# Reshaping a nanobody against a myelin P2-like protein

A loop methionine is the landmark of this site, offering a binder both a flexible, greasy side chain and a backbone available for hydrogen bonding. It belongs to our target, a myelin P2-like protein from Comatulida, and the binder is a 118-residue nanobody. Every structure and outcome here is computed, and none has been measured at the bench.

Target sequence: MPSADKFVGVYGLHKSENFDEYMKALGVGMILRNLGNTAKPTLTVTANGDSLKFFSQTTLKNTTIEFTIGKEAESSTMDGRKIKSTVVWDGEKLKEVQVSVDGKGKTTTIEREMNDEGDLVITCTVDNIVGVRVYRKK

Starting nanobody: EVQLQESGGGLVQAGGSLRLSCAASGSIANIDFIGWYRQAPGKQREVVAVIARGGSGRYVDSVKGRFTISRDNAKNTVYLQMNSLKPEDTAVYYCNVINFGLFRGGEWGKGTLVTVSS

A model of the two together, with the target as the first chain:
Amino acid sequence: MPSADKFVGVYGLHKSENFDEYMKALGVGMILRNLGNTAKPTLTVTANGDSLKFFSQTTLKNTTIEFTIGKEAESSTMDGRKIKSTVVWDGEKLKEVQVSVDGKGKTTTIEREMNDEGDLVITCTVDNIVGVRVYRKK
Amino acid sequence: EVQLQESGGGLVQAGGSLRLSCAASGSIANIDFIGWYRQAPGKQREVVAVIARGGSGRYVDSVKGRFTISRDNAKNTVYLQMNSLKPEDTAVYYCNVINFGLFRGGEWGKGTLVTVSS
């Protein structure tokens, strides 16, 4: 069984490719896209068994996400649309599938993996549009 | 345990004003982006205003000139001043932190209901 412990760390955004096109394809409005294209978030990842927390800026509950591998949970997209999210192992990657709660929105896939340099590589996909965000340990 | 809580909603006639509060139980000084969202009956939740750490606000077109977002870091509170309210502004209003590295939002509060009668 792969271990979630490999993702634990504090990271800064190192590289971002095609993120605007991903957000646009997802239907994210111009305000959030403009902010998202210039933001350079810091991520902190912690793990406890099969549960992971991702958070930035603060430990406020509204600024973190938490998931248990294998367990479907209700959540929202960054622009507030309601989704169901399930995260499973796919080899060495964590694969997250987000589906709309109402069944009418687009399905997105978020894959998280470590590269040979120890970076956290996040690949986000909707409608054949692929965005890649590379986070480097600080 | 630590979260943002919405308050200040109510029933108001068209043309009226309300001020919503988004109170945090912890410091908001280092939070880059905080947004107000709304969800009208039968609609998806949508952003209406965003405030940056430096205090600048951004607004969707339907509320520009009528709504003002502000933050008071000393009180750990974000406000949404809503003027010239229209029946179309009727919705449950939510606040949340916006983080572009998470690919999804954090937990949401219960929101605060604003009803604008004609």
């Amino acid at each position: 069984m792969p271990s979630a412990d490999k993702f634990v760390g504090v990271y800064g955004l190192h590289k971002s490719e095609n993120f605007d096109e991903y957000m646009k394809a997802l239907g994210v409005g111009m305000i959030l896209r403009n902010l998202g294209n210039t933001a350079k978030p810091t991520l902190t990842v912690t793990a406890n068994g099969d549960s992971l927390k991702f958070f930035s800026q603060t430990t406020l509950k509204n600024t973190t996400i938490e998931f248990t591998i294998g367990k479907e949970a209700e959540s929202s997209t960054m622009d507030g649309r309601k989704i169901k999210s399930t995260v499973v192992w796919d080899g060495e990657k964590l694969k997250e599938v987000q589906v709309s709660v109402d069944g009418k929105g687009k399905t997105t896939t978020i894959e998280r993996e470590m590269n040979d340099e120890g970076d956290l590589v996040i690949t986000c996909t909707v409608d054949n549009i692929v965005g890649v965000r590379v986070y480097r340990k600080k | 345990e630590v979260q943002l809580q919405e308050s200040g909603g109510g029933l108001v006639q068209a043309g009226g004003s309300l001020r919503l509060s988004c109170a945090a139980s912890g410091s908001i000084a280092n939070i880059d982006f905080i947004g107000w969202y709304r969800q009208a009956p039968g609609k998806q939740r949508e952003v209406v205003a965003v405030i940056a750490r430096g205090g600048s606000g951004r607004y969707v077109d339907s509320v520009k000139g009528r709504f003002t977002i502000s933050r008071d870091n000393a009180k750990n509170t974000v406000y949404l001043q809503m003027n010239s309210l229209k029946p179309e502004d009727t919705a449950v209003y939510y606040c949340n932190v916006i983080n572009f590295g998470l690919f999804r939002g954090g937990e949401w509060g219960k929101g605060t209901l604003v009803t604008v009668s004609s």

Numbering runs sequentially along each chain, with no antibody scheme. At the start, the nanobody's CDR3 reaches that methionine, Met78, along with the target's helical Leu32 and Leu35 and several of its strands. CDR1, CDR2 and the framework add contacts of their own. All substitutions are in the nanobody.

## Trial 1: G105A

G105A, in CDR3, is predicted to bind better than the starting design. Alanine keeps the glycine's backbone hydrogen bond to target Ser76. Elsewhere, binder Ile98 and Phe103 settle against target Met78, with Phe103 adding a backbone hydrogen bond, while some N-terminal and CDR1 contacts lapse. Alanine allows fewer backbone conformations than glycine, so it may steady the loop. This becomes the running best.

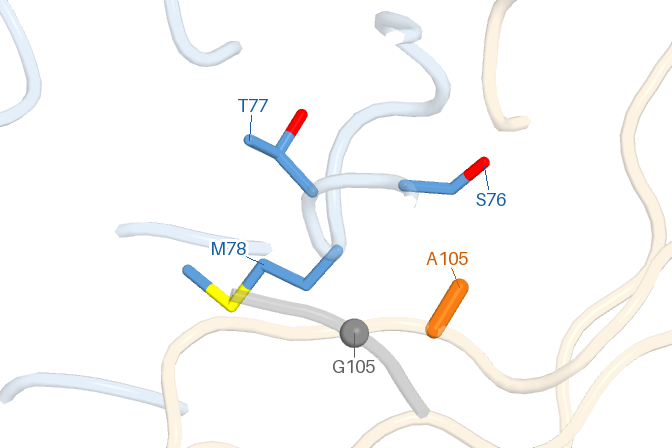
G105A, with the old residue in gray, the new in orange, and target Ser76, Thr77 and Met78 in blue. Each close-up shows one of several predicted models, with close polar atoms joined by dashes; only those that persist from model to model count as bonds in the text.

## Trial 2: R58W

According to the prediction, the CDR2 variant R58W binds about as well as the running best. Arginine lies against the target's helical Ile31 and Leu35, and tryptophan covers the same residues. Presumably arginine's aliphatic stem already supplies what the ring offers. Arginine stays.

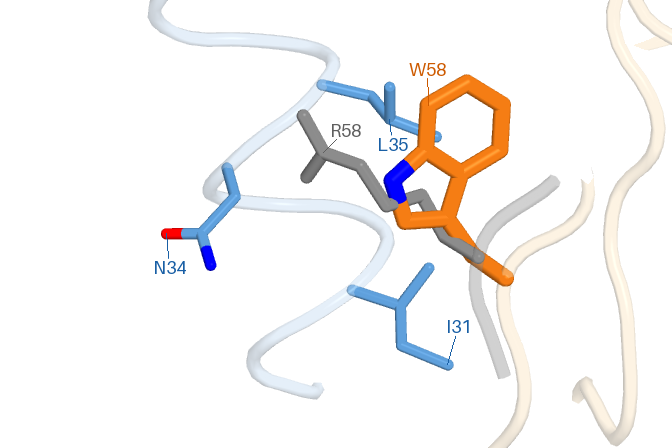
R58W beside target Ile31, Asn34 and Leu35.

## Trial 3: V50F

With V50F, also in CDR2, modelled binding is far worse. Valine touches target Leu35, and phenylalanine reaches Ile31 and Leu32 as well, but binder Ile98 loses target Met78. I suspect the ring crowds the helix and disturbs the fit of CDR3, so the extra contact comes at a cost. Valine is retained.

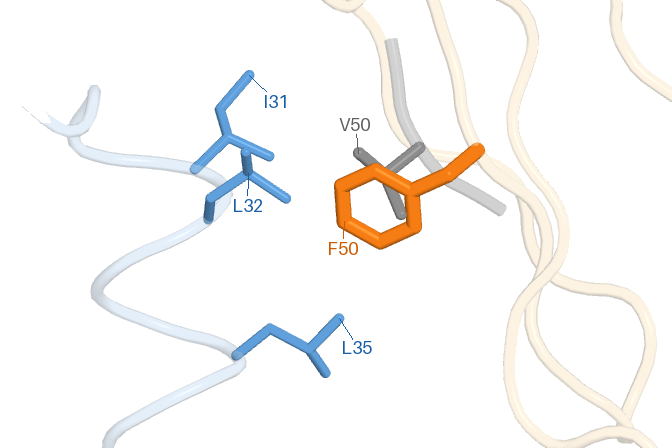
V50F with target Ile31, Leu32 and Leu35.

## Trial 4: S27E

S27E, in CDR1, is predicted to leave binding essentially unchanged. Serine only grazes target Thr59, and glutamate finds no lasting partner. The new charge probably faces solvent, and the substitution is dropped.

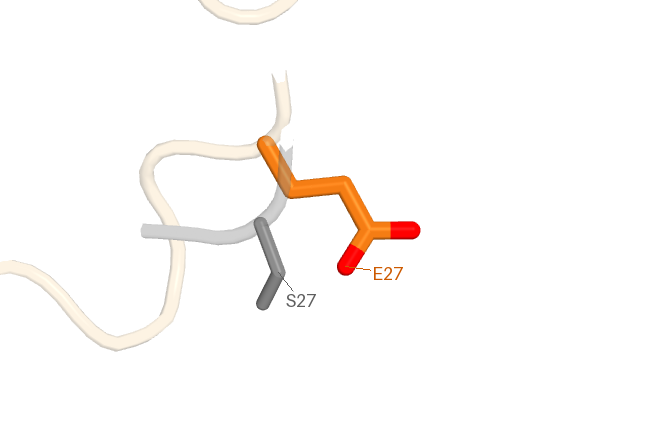
S27E, with no target residue near enough to draw.

## Trial 5: N99F

In a word, the prediction for N99F in CDR3 is neutral. Asparagine rests against target Thr63, and the ring extends that contact to Asn62. Binder Asp32 regains target Gln57, while binder Leu102 loses target Thr64. These exchanges may simply cancel, and the running best stands.

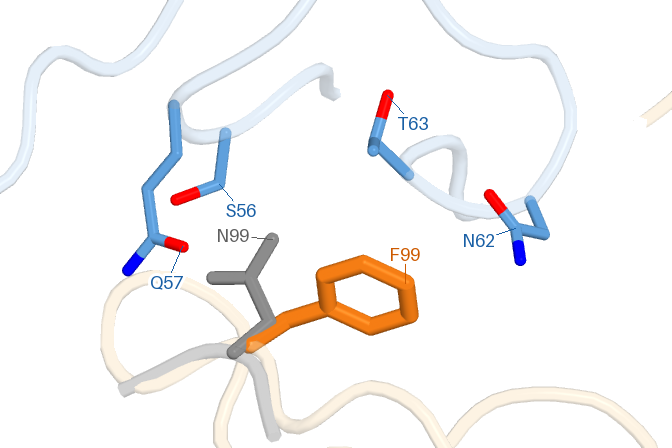
N99F among target Ser56, Gln57, Asn62 and Thr63.

## Trial 6: I98L, G101E, L102I and G106D

The form carrying I98L, G101E, L102I and G106D, all in CDR3, is computed to perform far worse than the running best. Beforehand, binder Ile98 meets target Leu32 and Met78, binder Leu102 meets target Phe54, Thr64 and Ile65, and both glycines skim the surface. The variant cannot be placed reliably, so its contacts are unknown. Putting acids where glycines sat could cost both room and hydration, but no single substitution can be blamed. None is kept.

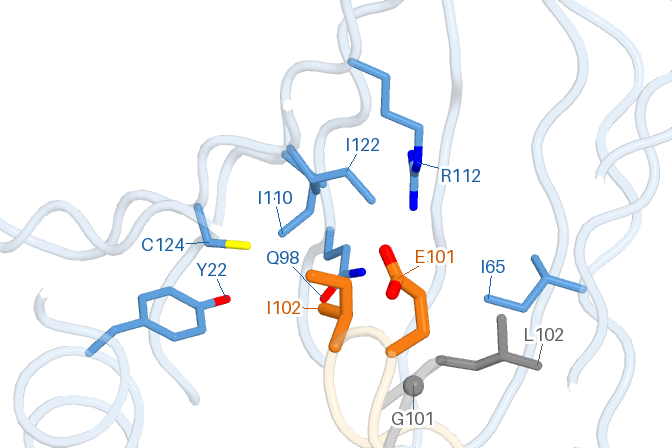
L102I and G101E laid onto the earlier design's pose, with target residues including Tyr22, Ile65, Gln98 and Arg112.

## Trial 7: S27D, R58K, I98V and F100L

Against the running best, S27D, R58K, I98V and F100L together give a far worse prediction. Binder position 27 remains peripheral, and Lys58 keeps arginine's helix contacts. In CDR3, the shorter Val98 scarcely reaches target Leu32 and Met78, while Leu100 trades target Leu32 and Gly36 for Ala39. Looser hydrophobic packing is a plausible cause, though the substitutions are not separated. All are discarded.

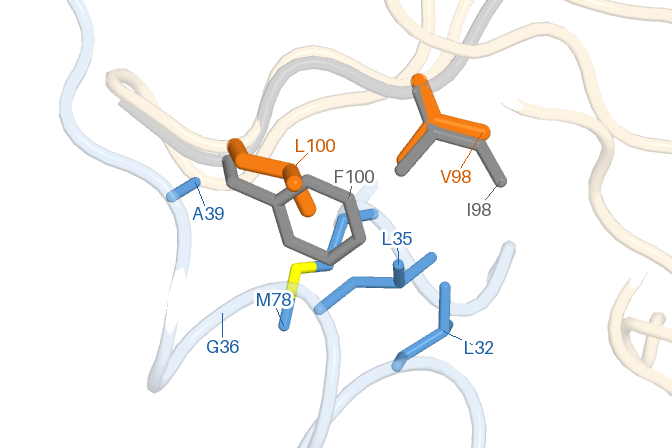
F100L and I98V with target Leu32, Leu35, Gly36, Ala39 and Met78.

## Trial 8: F100I

By the prediction, the CDR3 variant F100I binds better than the running best. Phenylalanine spans target Leu32, Leu35, Gly36 and Met78, whereas isoleucine retains only Leu35. Binder Asn99 picks up target Thr59, and binder Val50 loses target Leu35. These contacts do not explain the gain, though a compact, beta-branched residue may suit the loop's shape. F100I joins G105A in the running best.

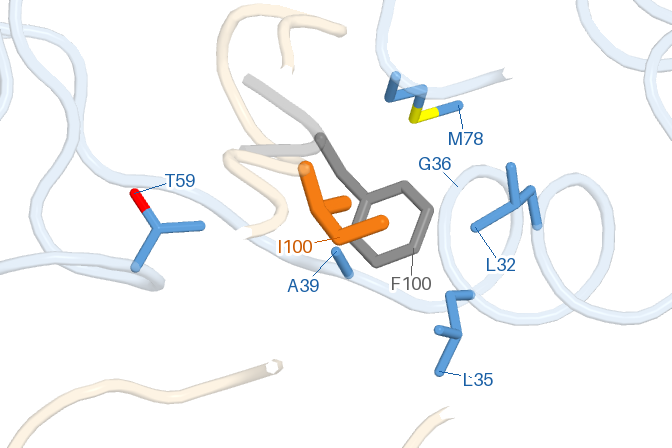
F100I with target Leu32, Leu35, Gly36, Ala39, Thr59 and Met78.

## Trial 9: F33Y

Under F33Y, in CDR1, predicted binding is about the same. Either ring leans on target Leu35, and the added hydroxyl finds no hydrogen bond to the target. Binder Leu102 gains target Ser56 without evident benefit. The running best is unchanged.

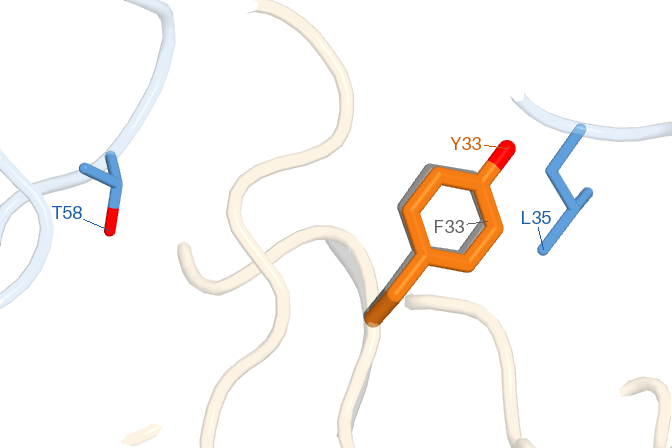
F33Y beside target Leu35 and Thr58.

## Trial 10: D32T, R58L, N99D and L102F

D32T, R58L, N99D and L102F, spread across the three CDRs, are predicted to weaken binding greatly. Binder position 32 loosens its hold on target Thr58, and binder Leu58 keeps target Ile31 but loses Leu35. Binder Asp99 hydrogen-bonds to target Thr63 in place of Thr59. Binder Phe102 adds target Leu43 and Ser56 to leucine's partners, Phe54, Phe55 and Ile65. The ring may overfill the space against these strands, but the losses elsewhere could matter as much. The set is rejected.

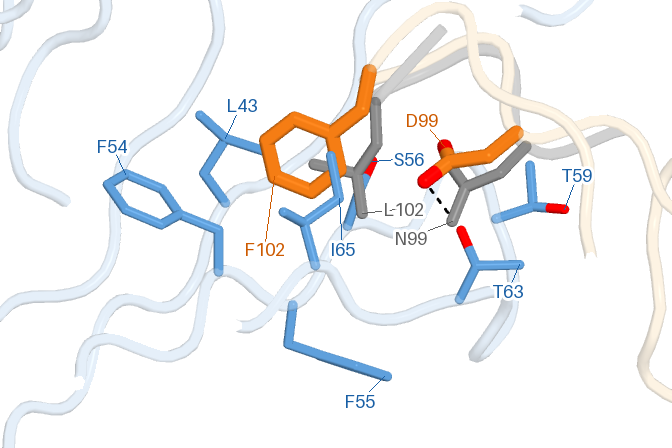
L102F and N99D with target residues including Leu43, Phe54, Ser56, Thr63 and Ile65.

## Trial 11: F103Y

The computed verdict on F103Y, in CDR3, is simply worse. Tyrosine preserves the contacts with target Phe19 and Met78, backbone hydrogen bond included, and adds a hydrogen bond to Arg133. However, binder Asp32 loses target Thr58 and binder Ile98 loses target Met78. Perhaps accommodating a hydroxyl among these greasy neighbours costs more than the new bond repays. Phenylalanine stays.

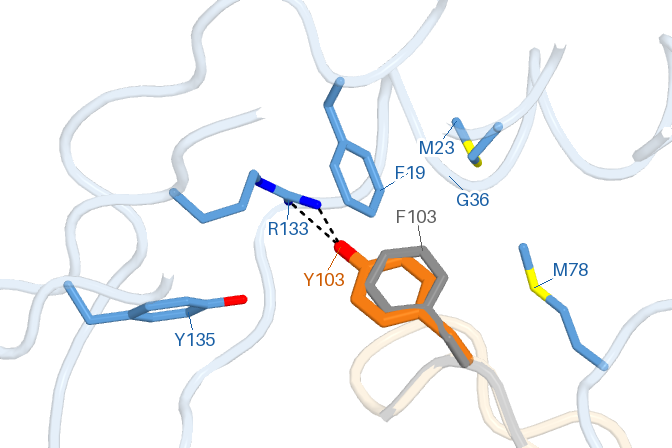
F103Y with target Phe19, Met23, Gly36, Met78, Arg133 and Tyr135.

## Trial 12: I100V

The I100V form is expected to perform on a par with the running best. Valine keeps this CDR3 position against target Leu35 and adds Ala39, while binder Asp32, Tyr37 and Arg58 each shed a contact. That fits the idea that a compact, beta-branched side chain suffices here. Isoleucine is retained.

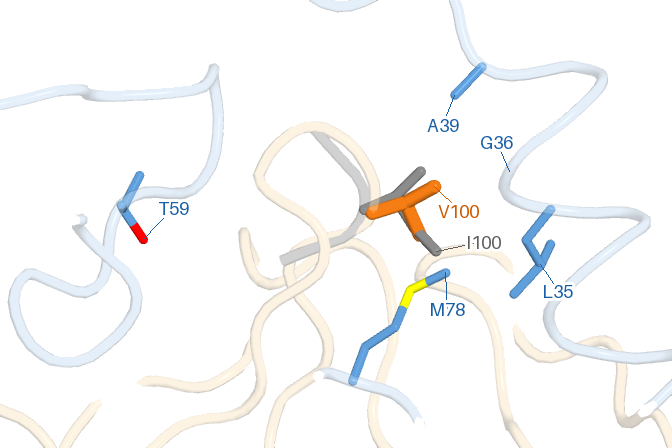
I100V near target Leu35, Gly36, Ala39, Thr59 and Met78.

## Trial 13: F33Y, G54S, R58M and N99D

Compared with the running best, F33Y, G54S, R58M and N99D together improve predicted binding. Binder Tyr33 stays on target Leu35. In CDR2, Ser54, like the glycine, has no stable target contact, and Met58 covers target Ile31 and Leu35 without arginine's charge. In CDR3, Asp99 exchanges the hydrogen bond to target Thr59 for bonds to Ser56 and Thr63, and binder Leu102 also gains target Ser56.

A carboxylate suits those hydroxyl-bearing residues, as methionine suits the hydrophobic helix. Still, F33Y alone is neutral and N99D also appears in the unfavorable trial 10, so the credit belongs to the set. All four enter the running best.

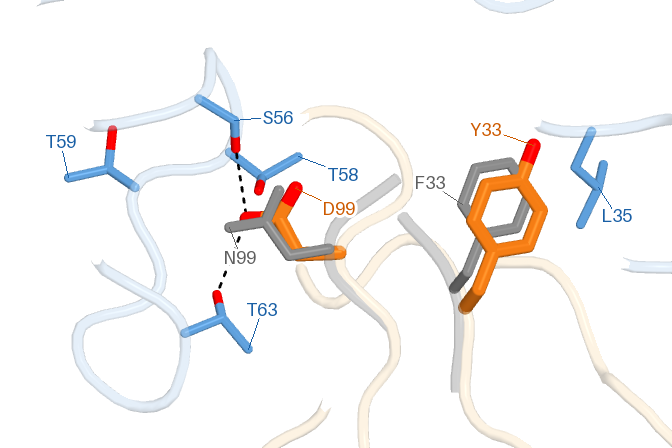
N99D and F33Y with target Leu35, Ser56, Thr58, Thr59 and Thr63.

## Trial 14: V97L, I100L, F103Y and G106H

The prediction has the CDR3 variant V97L, I100L, F103Y and G106H binding far worse than the running best. Binder Leu97 loses valine's contact with target Leu60, binder Leu100 adds target Ala39, and binder His106 remains marginal. Binder Tyr103 gains hydrogen bonds to target Arg133 and the Gly36 backbone, but framework Arg45 loses its bond to target Gly80. F103Y probably contributes, given trial 11, although it may not account for the whole drop. Nothing is carried forward.

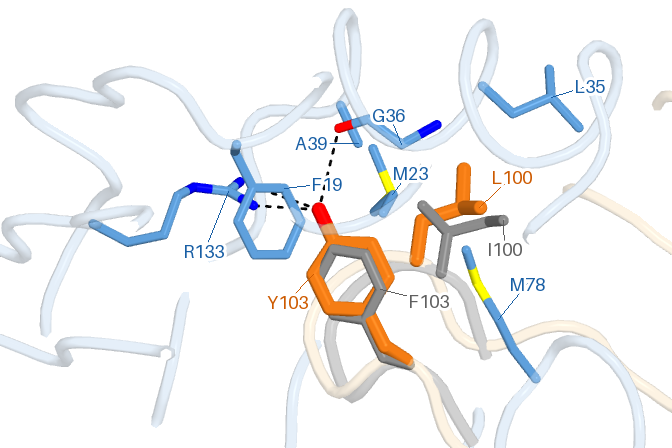
F103Y and I100L with target residues including Phe19, Leu35, Gly36, Met78 and Arg133.

## Trial 15: R104N

With R104N, in CDR3, modelled binding is worse. Arginine lies along target Thr63 and Ile65, hydrogen-bonds to Ser75 and forms a salt bridge with Glu96. Asparagine replaces all this with a hydrogen bond to the backbone of target Thr64, apparently lacking the reach and charge for the job. Arginine stays.

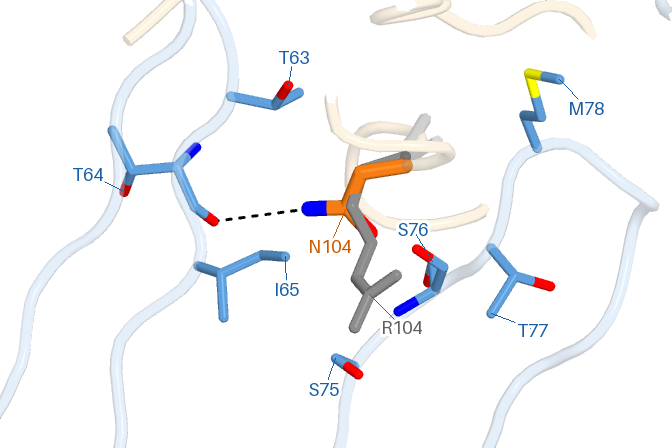
R104N with target residues including Thr63, Thr64, Ile65 and Ser75.

## What this target wants

The overall best is the design from trial 13, carrying F33Y, G54S, R58M, N99D, F100I and G105A. It is predicted to bind far better than the start, with a confidently modelled interface.

Final nanobody: EVQLQESGGGLVQAGGSLRLSCAASGSIANIDYIGWYRQAPGKQREVVAVIARSGSGMYVDSVKGRFTISRDNAKNTVYLQMNSLKPEDTAVYYCNVIDIGLFRAGEWGKGTLVTVSS

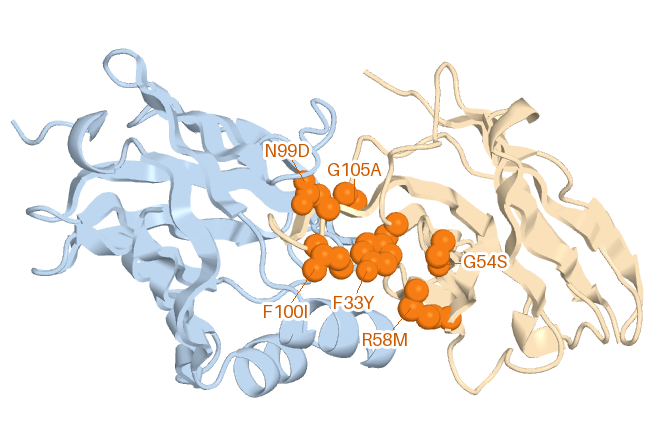
The final complex, with the target in pale blue, the binder in pale orange and side chains that differ from the start as orange spheres.

The predictions favor an interface carried by CDR3. Binder Ile98 and Phe103 meet target Met78, binder Leu102 lies against the strands, and the long, positive binder Arg104 reaches target Glu96. In the same loop, they prefer alanine to glycine at 105 and a compact isoleucine or valine at 100. Position 99 tolerates variety, with aspartate hydrogen-bonding to target Ser56 and Thr63 in the best combination.

Against the target's helix, they favor a small hydrophobic residue at binder position 50, and accept phenylalanine or tyrosine at 33 and several long or bulky side chains at 58. Framework Tyr37, Arg45 and Trp108 hydrogen-bond to the target stretch from Ser76 to Gly80, though no trial varies them.

The predictions argue against phenylalanine at binder position 50, tyrosine at 103 and a short, neutral asparagine at 104. Acids replacing the CDR3 glycines, changes to Ile98 or Leu102, and leucine at 100 are also suspect, but appear only in combinations. Above all, they seem to reward fit, since added bulk or an extra hydrogen bond can accompany weaker predicted binding.